# Redesigning a nanobody against a DNA repair methyltransferase

The target was methylated-DNA--protein-cysteine methyltransferase from Halobacteriales.

Target sequence: MDAGIYALASTYLDRYVQLGVAGDRVIDVSFPKDPDEDARDDHPLFERLSAYFEGVEDDFADVAVGLTMPTNQRAVLEKVREVGYGEQVTVETLTRMTPGLDADEEADRQLARTALAENPVPLLVPDHCVRDAPSGAPPDVEQKLRSLEGL

Starting nanobody, numbered sequentially along the chain: QVQLQESGGGLVQAGGSLRLSCAASGNIYRNSFMGWYRQAPGKEREFVAGILRDGITYYADSVKGRFTISRDNAKNTVYLQMNSLKPEDTAVYYCAVINFSARGDGPMKIYWGQGTQVTVSS

All structures and all gains or losses in binding were predicted by computation, and none was checked by experiment.

## The CDR3 and CDR2 loops

Trial 1 changed alanine 102 to lysine in the binder's CDR3, where the alanine lay against target Pro120. The calculation disfavored the change. Lys102 still reached Pro120, so the contacts did not explain the result, although a long, charged side chain may have been harder to accommodate.

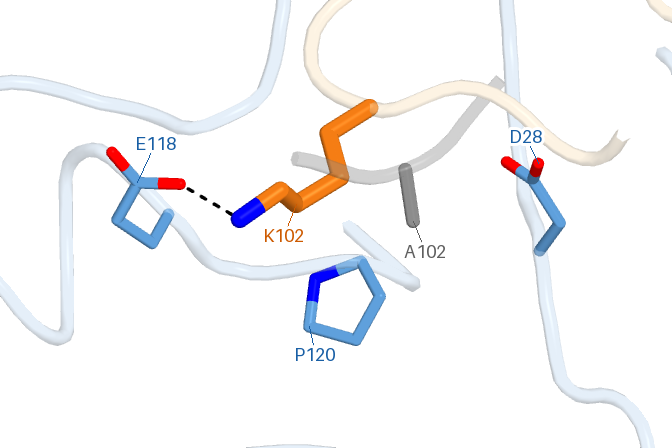
Alanine 102 to lysine, with the old side chain gray, the new one orange, and target Asp28, Glu118 and Pro120 blue. In every panel, a dashed line is a polar contact in that particular model; only those that persist from model to model count as bonds in the text.

Trial 2 changed threonine 57 to proline, at a CDR2 position with no lasting contact with the target. This was predicted to strengthen binding, and the variant became the working design. Pro57 made no steady contact either, and binder Lys109 lost its salt bridge to target Glu37. Proline restricts the backbone and may have steadied the loop, but the contacts themselves offered no explanation.

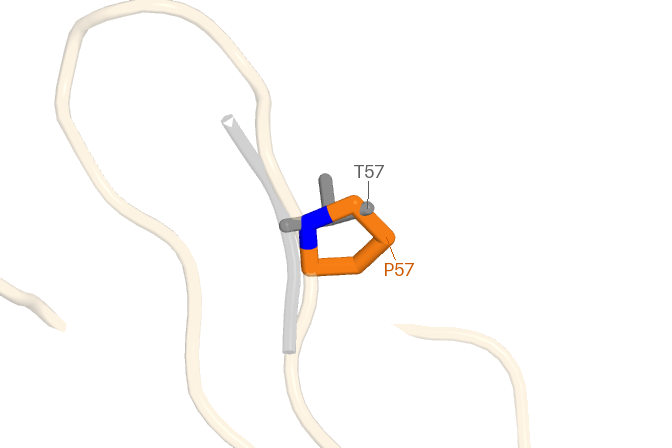
Threonine 57 to proline, with no target residue near enough to be drawn.

## CDR3 along the target's strands

Trial 3 changed arginine 103 to threonine, methionine 108 to serine, lysine 109 to threonine and isoleucine 110 to methionine. Arg103 had hydrogen-bonded to the backbone of target Thr68, and Met108 had covered target Ile5, Gln18, Leu19, Gly20 and Asp28. Lys109 had formed a salt bridge with target Asp36, while Ile110 had touched target Ile5 and Asp38.

The set was predicted to destabilize the complex greatly. Ser108 hydrogen-bonded to Asp28 and Met110 made a backbone hydrogen bond to Asp36, but both threonines only grazed the target. Binder Ser101 also lost a hydrogen bond to Asp28, and binder Ala102 left target Pro120. The new bonds probably could not repay the lost packing and charge pairing.

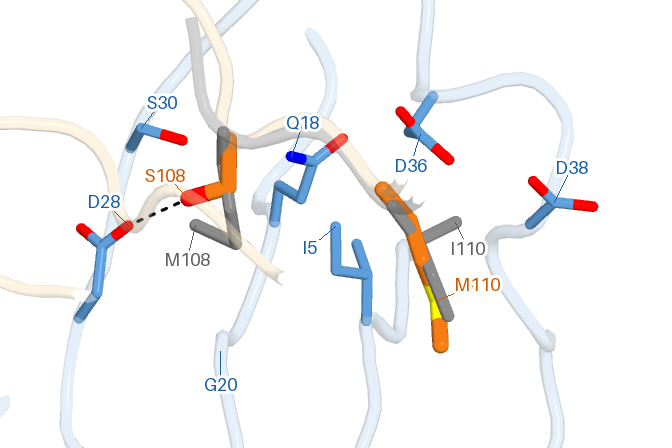
Methionine 108 to serine and isoleucine 110 to methionine, near target Ile5, Gln18, Gly20, Asp28, Asp36 and Asp38.

Trial 4 changed leucine 52 to valine, isoleucine 98 to valine, serine 101 to isoleucine and alanine 102 to aspartate. Leu52 had touched target Ala22, Ile98 target Gly4 and Ile5, and Ala102 target Pro120. Ser101 had hydrogen-bonded to target Asp28 through both backbone and side chain. The calculation strongly disfavored the variant and could not place it reliably on the target. Shorter hydrophobic side chains, a missing hydroxyl and a new negative charge near an acidic surface were all plausible causes.

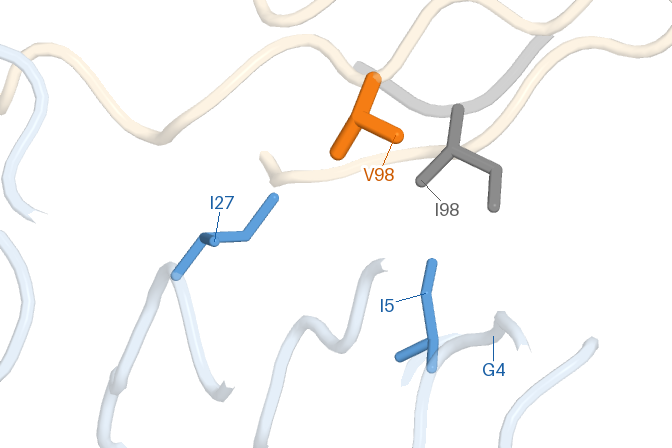
Isoleucine 98 to valine, beside target Gly4, Ile5 and Ile27.

Trial 5 changed glycine 106 to serine, at a CDR3 position that made no persistent target contact. Predicted binding weakened sharply. Ser106 found no partner, and binder Ser101, Ala102 and Arg103 lost contacts with target Asp28, Pro120 and Thr68, respectively. Glycine allows backbone angles that other residues resist, so the loop may have needed it to position those neighbors.

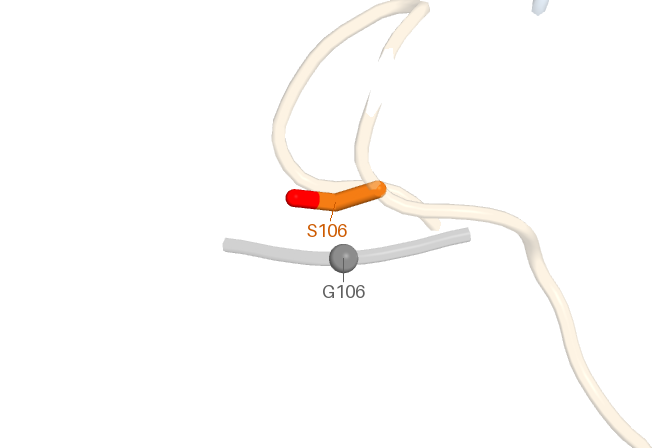
Glycine 106 to serine, with no target residue close enough to show.

Trial 6 changed serine 101 to glutamine and methionine 108 to tyrosine. Both original residues had met target Asp28, and the methionine had also spanned target Ile5 and Gln18 through Gly20. The pair was heavily disfavored by the calculation. No trustworthy bound arrangement emerged; either larger side chain might have crowded the strands.

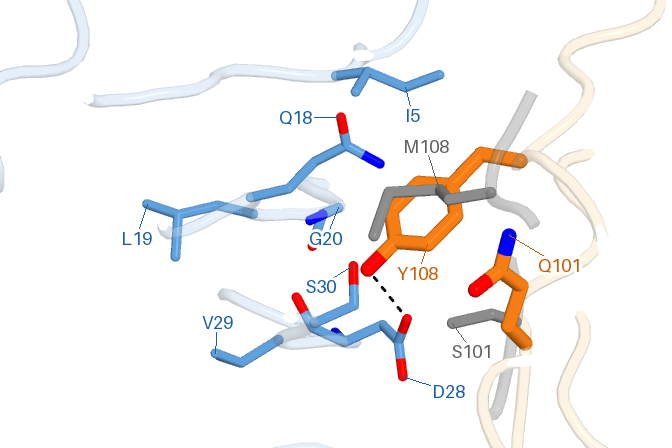
Serine 101 to glutamine and methionine 108 to tyrosine, near target Ile5, Gln18 through Gly20 and Asp28 through Ser30.

## Around the strands and their neighboring loops

Trial 7 changed phenylalanine 33 to aspartate, tyrosine 58 to methionine, alanine 102 to leucine and arginine 103 to lysine. Phe33, in CDR1, had rested on target Ala3 and Ala22, and Tyr58, in CDR2, on target Ala22 and Gly23. Ala102 and Arg103 had met target Pro120 and Thr68, respectively. A large destabilization of the complex was predicted. The binder's placement was too uncertain to assign contacts, though putting a charge against nonpolar alanines was one possible cost.

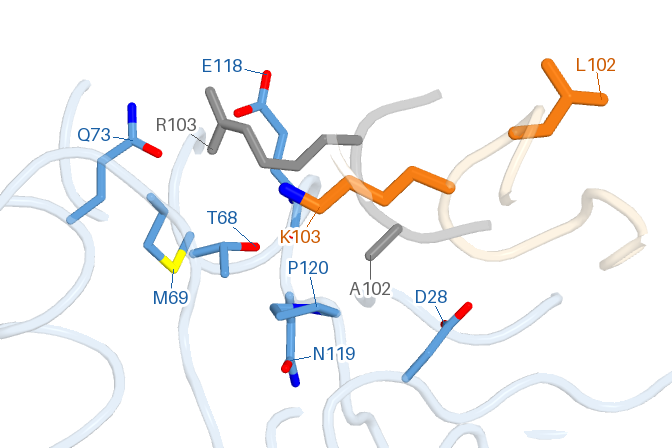
Arginine 103 to lysine and alanine 102 to leucine, laid onto the earlier design's pose near target Asp28, Thr68, Glu118 and Pro120.

Trial 8 changed alanine 102 to asparagine and isoleucine 110 to arginine. The alanine had touched target Pro120, and the isoleucine target Ile5 and Asp38. Together the changes were predicted to weaken binding greatly. Asn102 held no steady contact, and Arg110 only brushed the target, forming no salt bridge despite the nearby aspartates. Binder Trp112 lost its hydrogen bond to Asp38, while binder Arg103 moved from target Thr68 to Ala117 and Gly136. A charge may have suited the surface around Ile5 poorly, but neither change was tested alone.

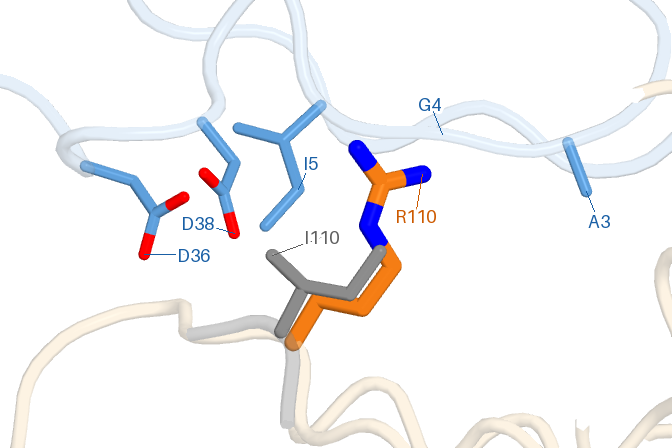
Isoleucine 110 to arginine, beside target Ala3, Gly4, Ile5, Asp36 and Asp38.

Trial 9 changed only methionine 108 to serine, replacing the side chain that lay across target Ile5, Gln18 through Gly20 and Asp28. The calculation disfavored it, though less than the combination in trial 3. Ser108 made just a hydrogen bond to Asp28, apparently a poor exchange for broad packing. The milder penalty suggested that the other changes in trial 3 had added a cost of their own.

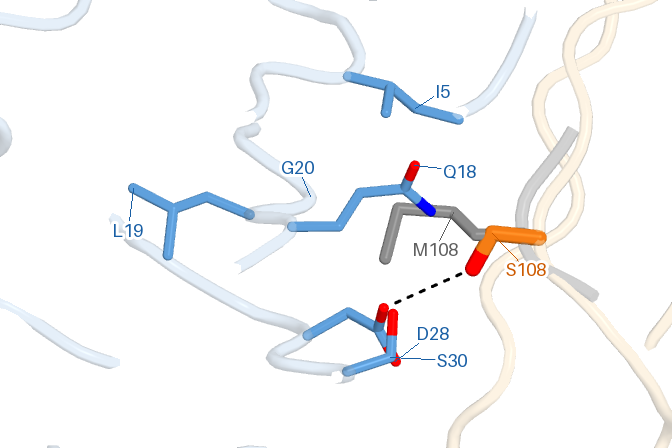
Methionine 108 to serine, facing target Ile5, Gln18, Leu19, Gly20, Asp28 and Ser30.

## The patch around target Ala22 and the adjoining CDR3 contacts

Trial 10 changed tyrosine 58 to glutamate, alanine 102 to threonine, aspartate 105 to asparagine and isoleucine 110 to methionine. Tyr58 had touched target Ala22 and Gly23, Ala102 target Pro120, and Ile110 target Ile5 and Asp38; Asp105 had no regular partner.

The combination was predicted to stabilize the complex, and all four changes entered the working design. Glu58 touched Gly23 and hydrogen-bonded to its backbone, despite lying near the like charge of target Asp24. Thr102 and Asn105 made no lasting contacts, and Met110 made only faint ones. Binder Arg103 gave up its bond to target Thr68 and settled against target Glu118. The new hydrogen bond or the removal of a negative charge from CDR3 may have helped, but no single change could be credited.

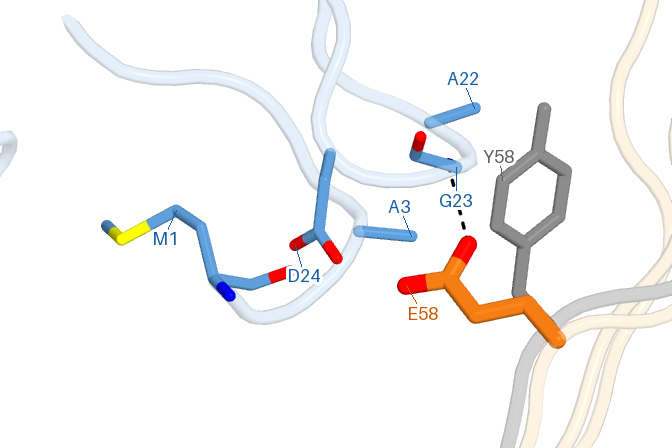
Tyrosine 58 to glutamate, near target Met1, Ala3, Ala22, Gly23 and Asp24.

Trial 11 changed leucine 52 to methionine, where the leucine leaned on target Ala22. Predicted binding was essentially unchanged, and the working design kept leucine. Met52 made the same contact, as might be expected of a similarly sized hydrophobic residue.

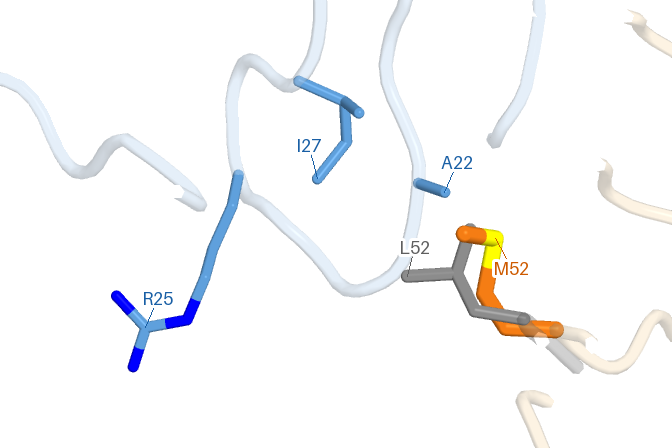
Leucine 52 to methionine, beside target Ala22, Arg25 and Ile27.

Trial 12 changed phenylalanine 33 to histidine, glutamate 58 to lysine, arginine 103 to isoleucine and methionine 108 to tyrosine. Phe33 had touched target Ala3 and Ala22, Glu58 target Gly23, and Arg103 the target helix at Ala117 and Glu118. Met108 had occupied its patch on the strands. The calculation strongly disfavored this set and gave no dependable complex. Tyr108 had also appeared in trial 6, which made its rigid ring a suspect, although it was never isolated.

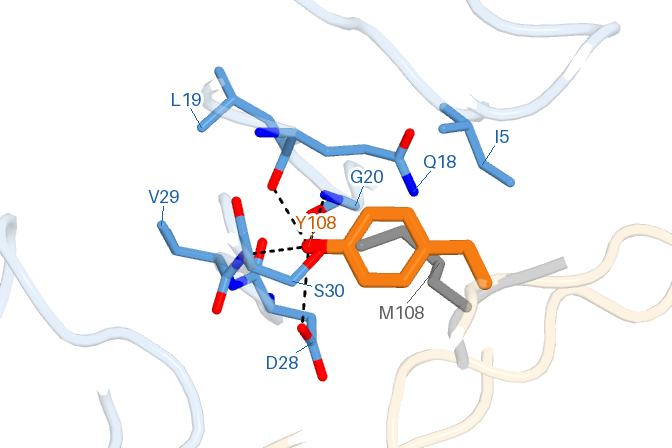
Methionine 108 to tyrosine, near target Ile5, Gln18 through Gly20 and Asp28 through Ser30.

Trial 13 changed phenylalanine 33 to leucine and leucine 52 to phenylalanine. Both original residues had touched target Ala22, and Phe33 had also reached target Ala3. The exchange was favored by the calculation and became the working design. Leu33 only skimmed Ala3, whereas Phe52 covered target Ile27 as well as Ala22. Binder Phe47 gained a backbone hydrogen bond to target Asp2, and binder Glu58 shifted its packing from target Gly23 to Ala22. Moving the ring probably fitted this nonpolar patch better, though the two changes were only tested together.

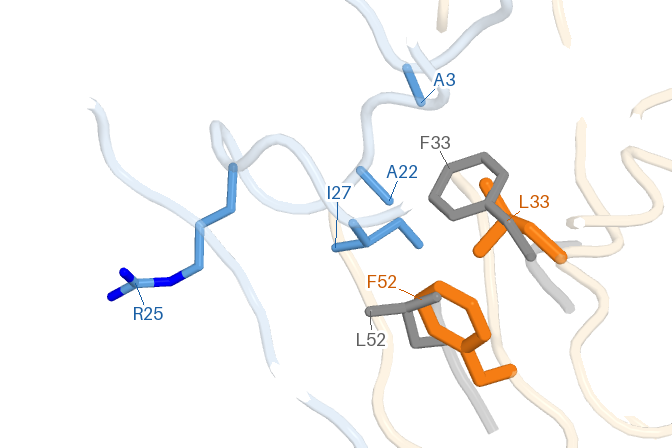
Leucine 52 to phenylalanine and phenylalanine 33 to leucine, near target Ala3, Ala22, Arg25 and Ile27.

Trial 14 changed phenylalanine 100 to isoleucine and lysine 109 to histidine. Phe100 had lain over target Gly20, Ile27 and Asp28, and Lys109 had paired with target Asp36. Binding was predicted to weaken substantially. Ile100 lost Gly20 and reached target Thr68, while His109 made no salt bridge. The binder shifted, gaining some packing, but its framework residues Tyr37 and Phe47 lost their hydrogen bonds to target Ala3 and Asp2. The flat ring, the charge pair or both had probably held it in position.

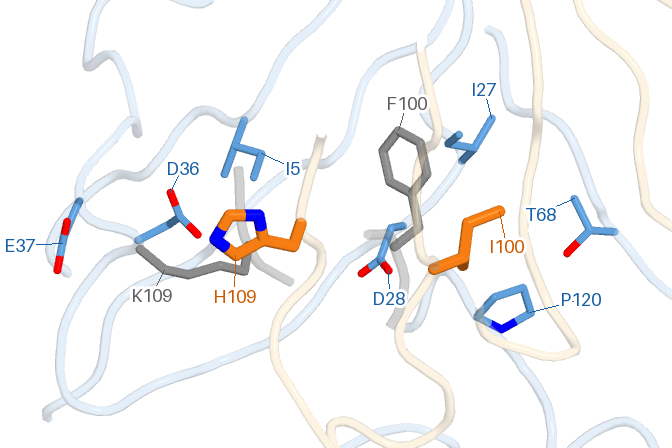
Phenylalanine 100 to isoleucine and lysine 109 to histidine, near target Ile5, Ile27, Asp28, Asp36 and Thr68.

Trial 15 changed glutamate 58 to tyrosine, the starting residue. The glutamate had touched target Ala22 and hydrogen-bonded to the backbone of target Gly23. The calculation showed no clear preference, so glutamate stayed. Tyr58 rested against Gly23 without the hydrogen bond, which suggested that this bond mattered little here and cautioned against crediting it for trial 10.

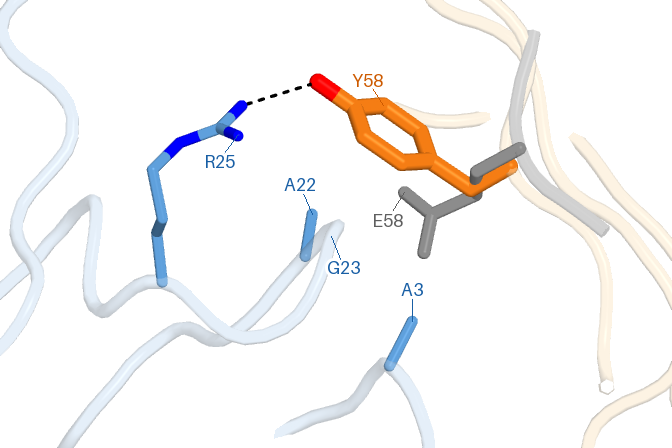
Glutamate 58 to tyrosine, beside target Ala3, Ala22, Gly23 and Arg25.

## The whole interface

The best design overall came from trial 13 and was predicted to bind far more strongly than the start, with a confidently modelled interface. It carried the new residues Leu33, Phe52, Pro57, Glu58, Thr102, Asn105 and Met110.

Final sequence: QVQLQESGGGLVQAGGSLRLSCAASGNIYRNSLMGWYRQAPGKEREFVAGIFRDGIPEYADSVKGRFTISRDNAKNTVYLQMNSLKPEDTAVYYCAVINFSTRGNGPMKMYWGQGTQVTVSS

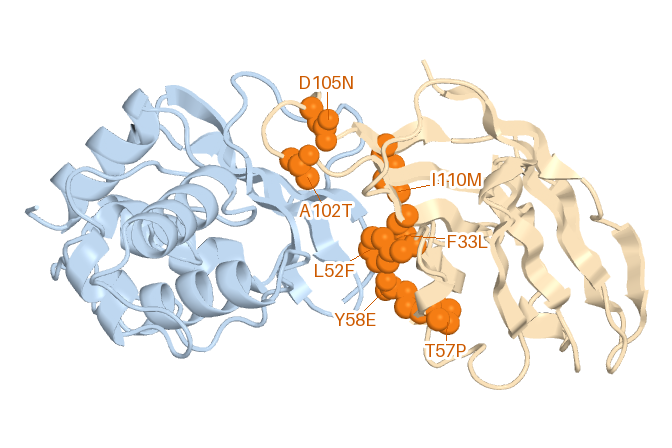
The final complex, with the target pale blue, the binder pale orange and side chains that differ from the start as orange spheres.

The predictions favored hydrophobic cover for the target's strands: a long, flexible Met108, Ile98 against target Gly4 and Ile5, and the rings of Phe100 and Phe52 around target Ile27, with Phe52 accompanied by a smaller Leu33. They also favored designs with polar partners for the target's aspartates: Ser101 for Asp28, positively charged Lys109 for Asp36 and Trp112 for Asp38. Binder Arg103 reached the target helix, while Tyr37 and Phe47 held the target's N-terminal loop, although those two and Trp112 were never varied. Position 58 accepted either glutamate or tyrosine.

The clearest changes to avoid, each disfavored alone, were serine in place of Gly106, serine in place of Met108 and lysine at 102. Tyrosine at 108, larger residues at 101, polar residues at 33 and arginine at 110 appeared only in disfavored combinations, so the computed case against each was less certain.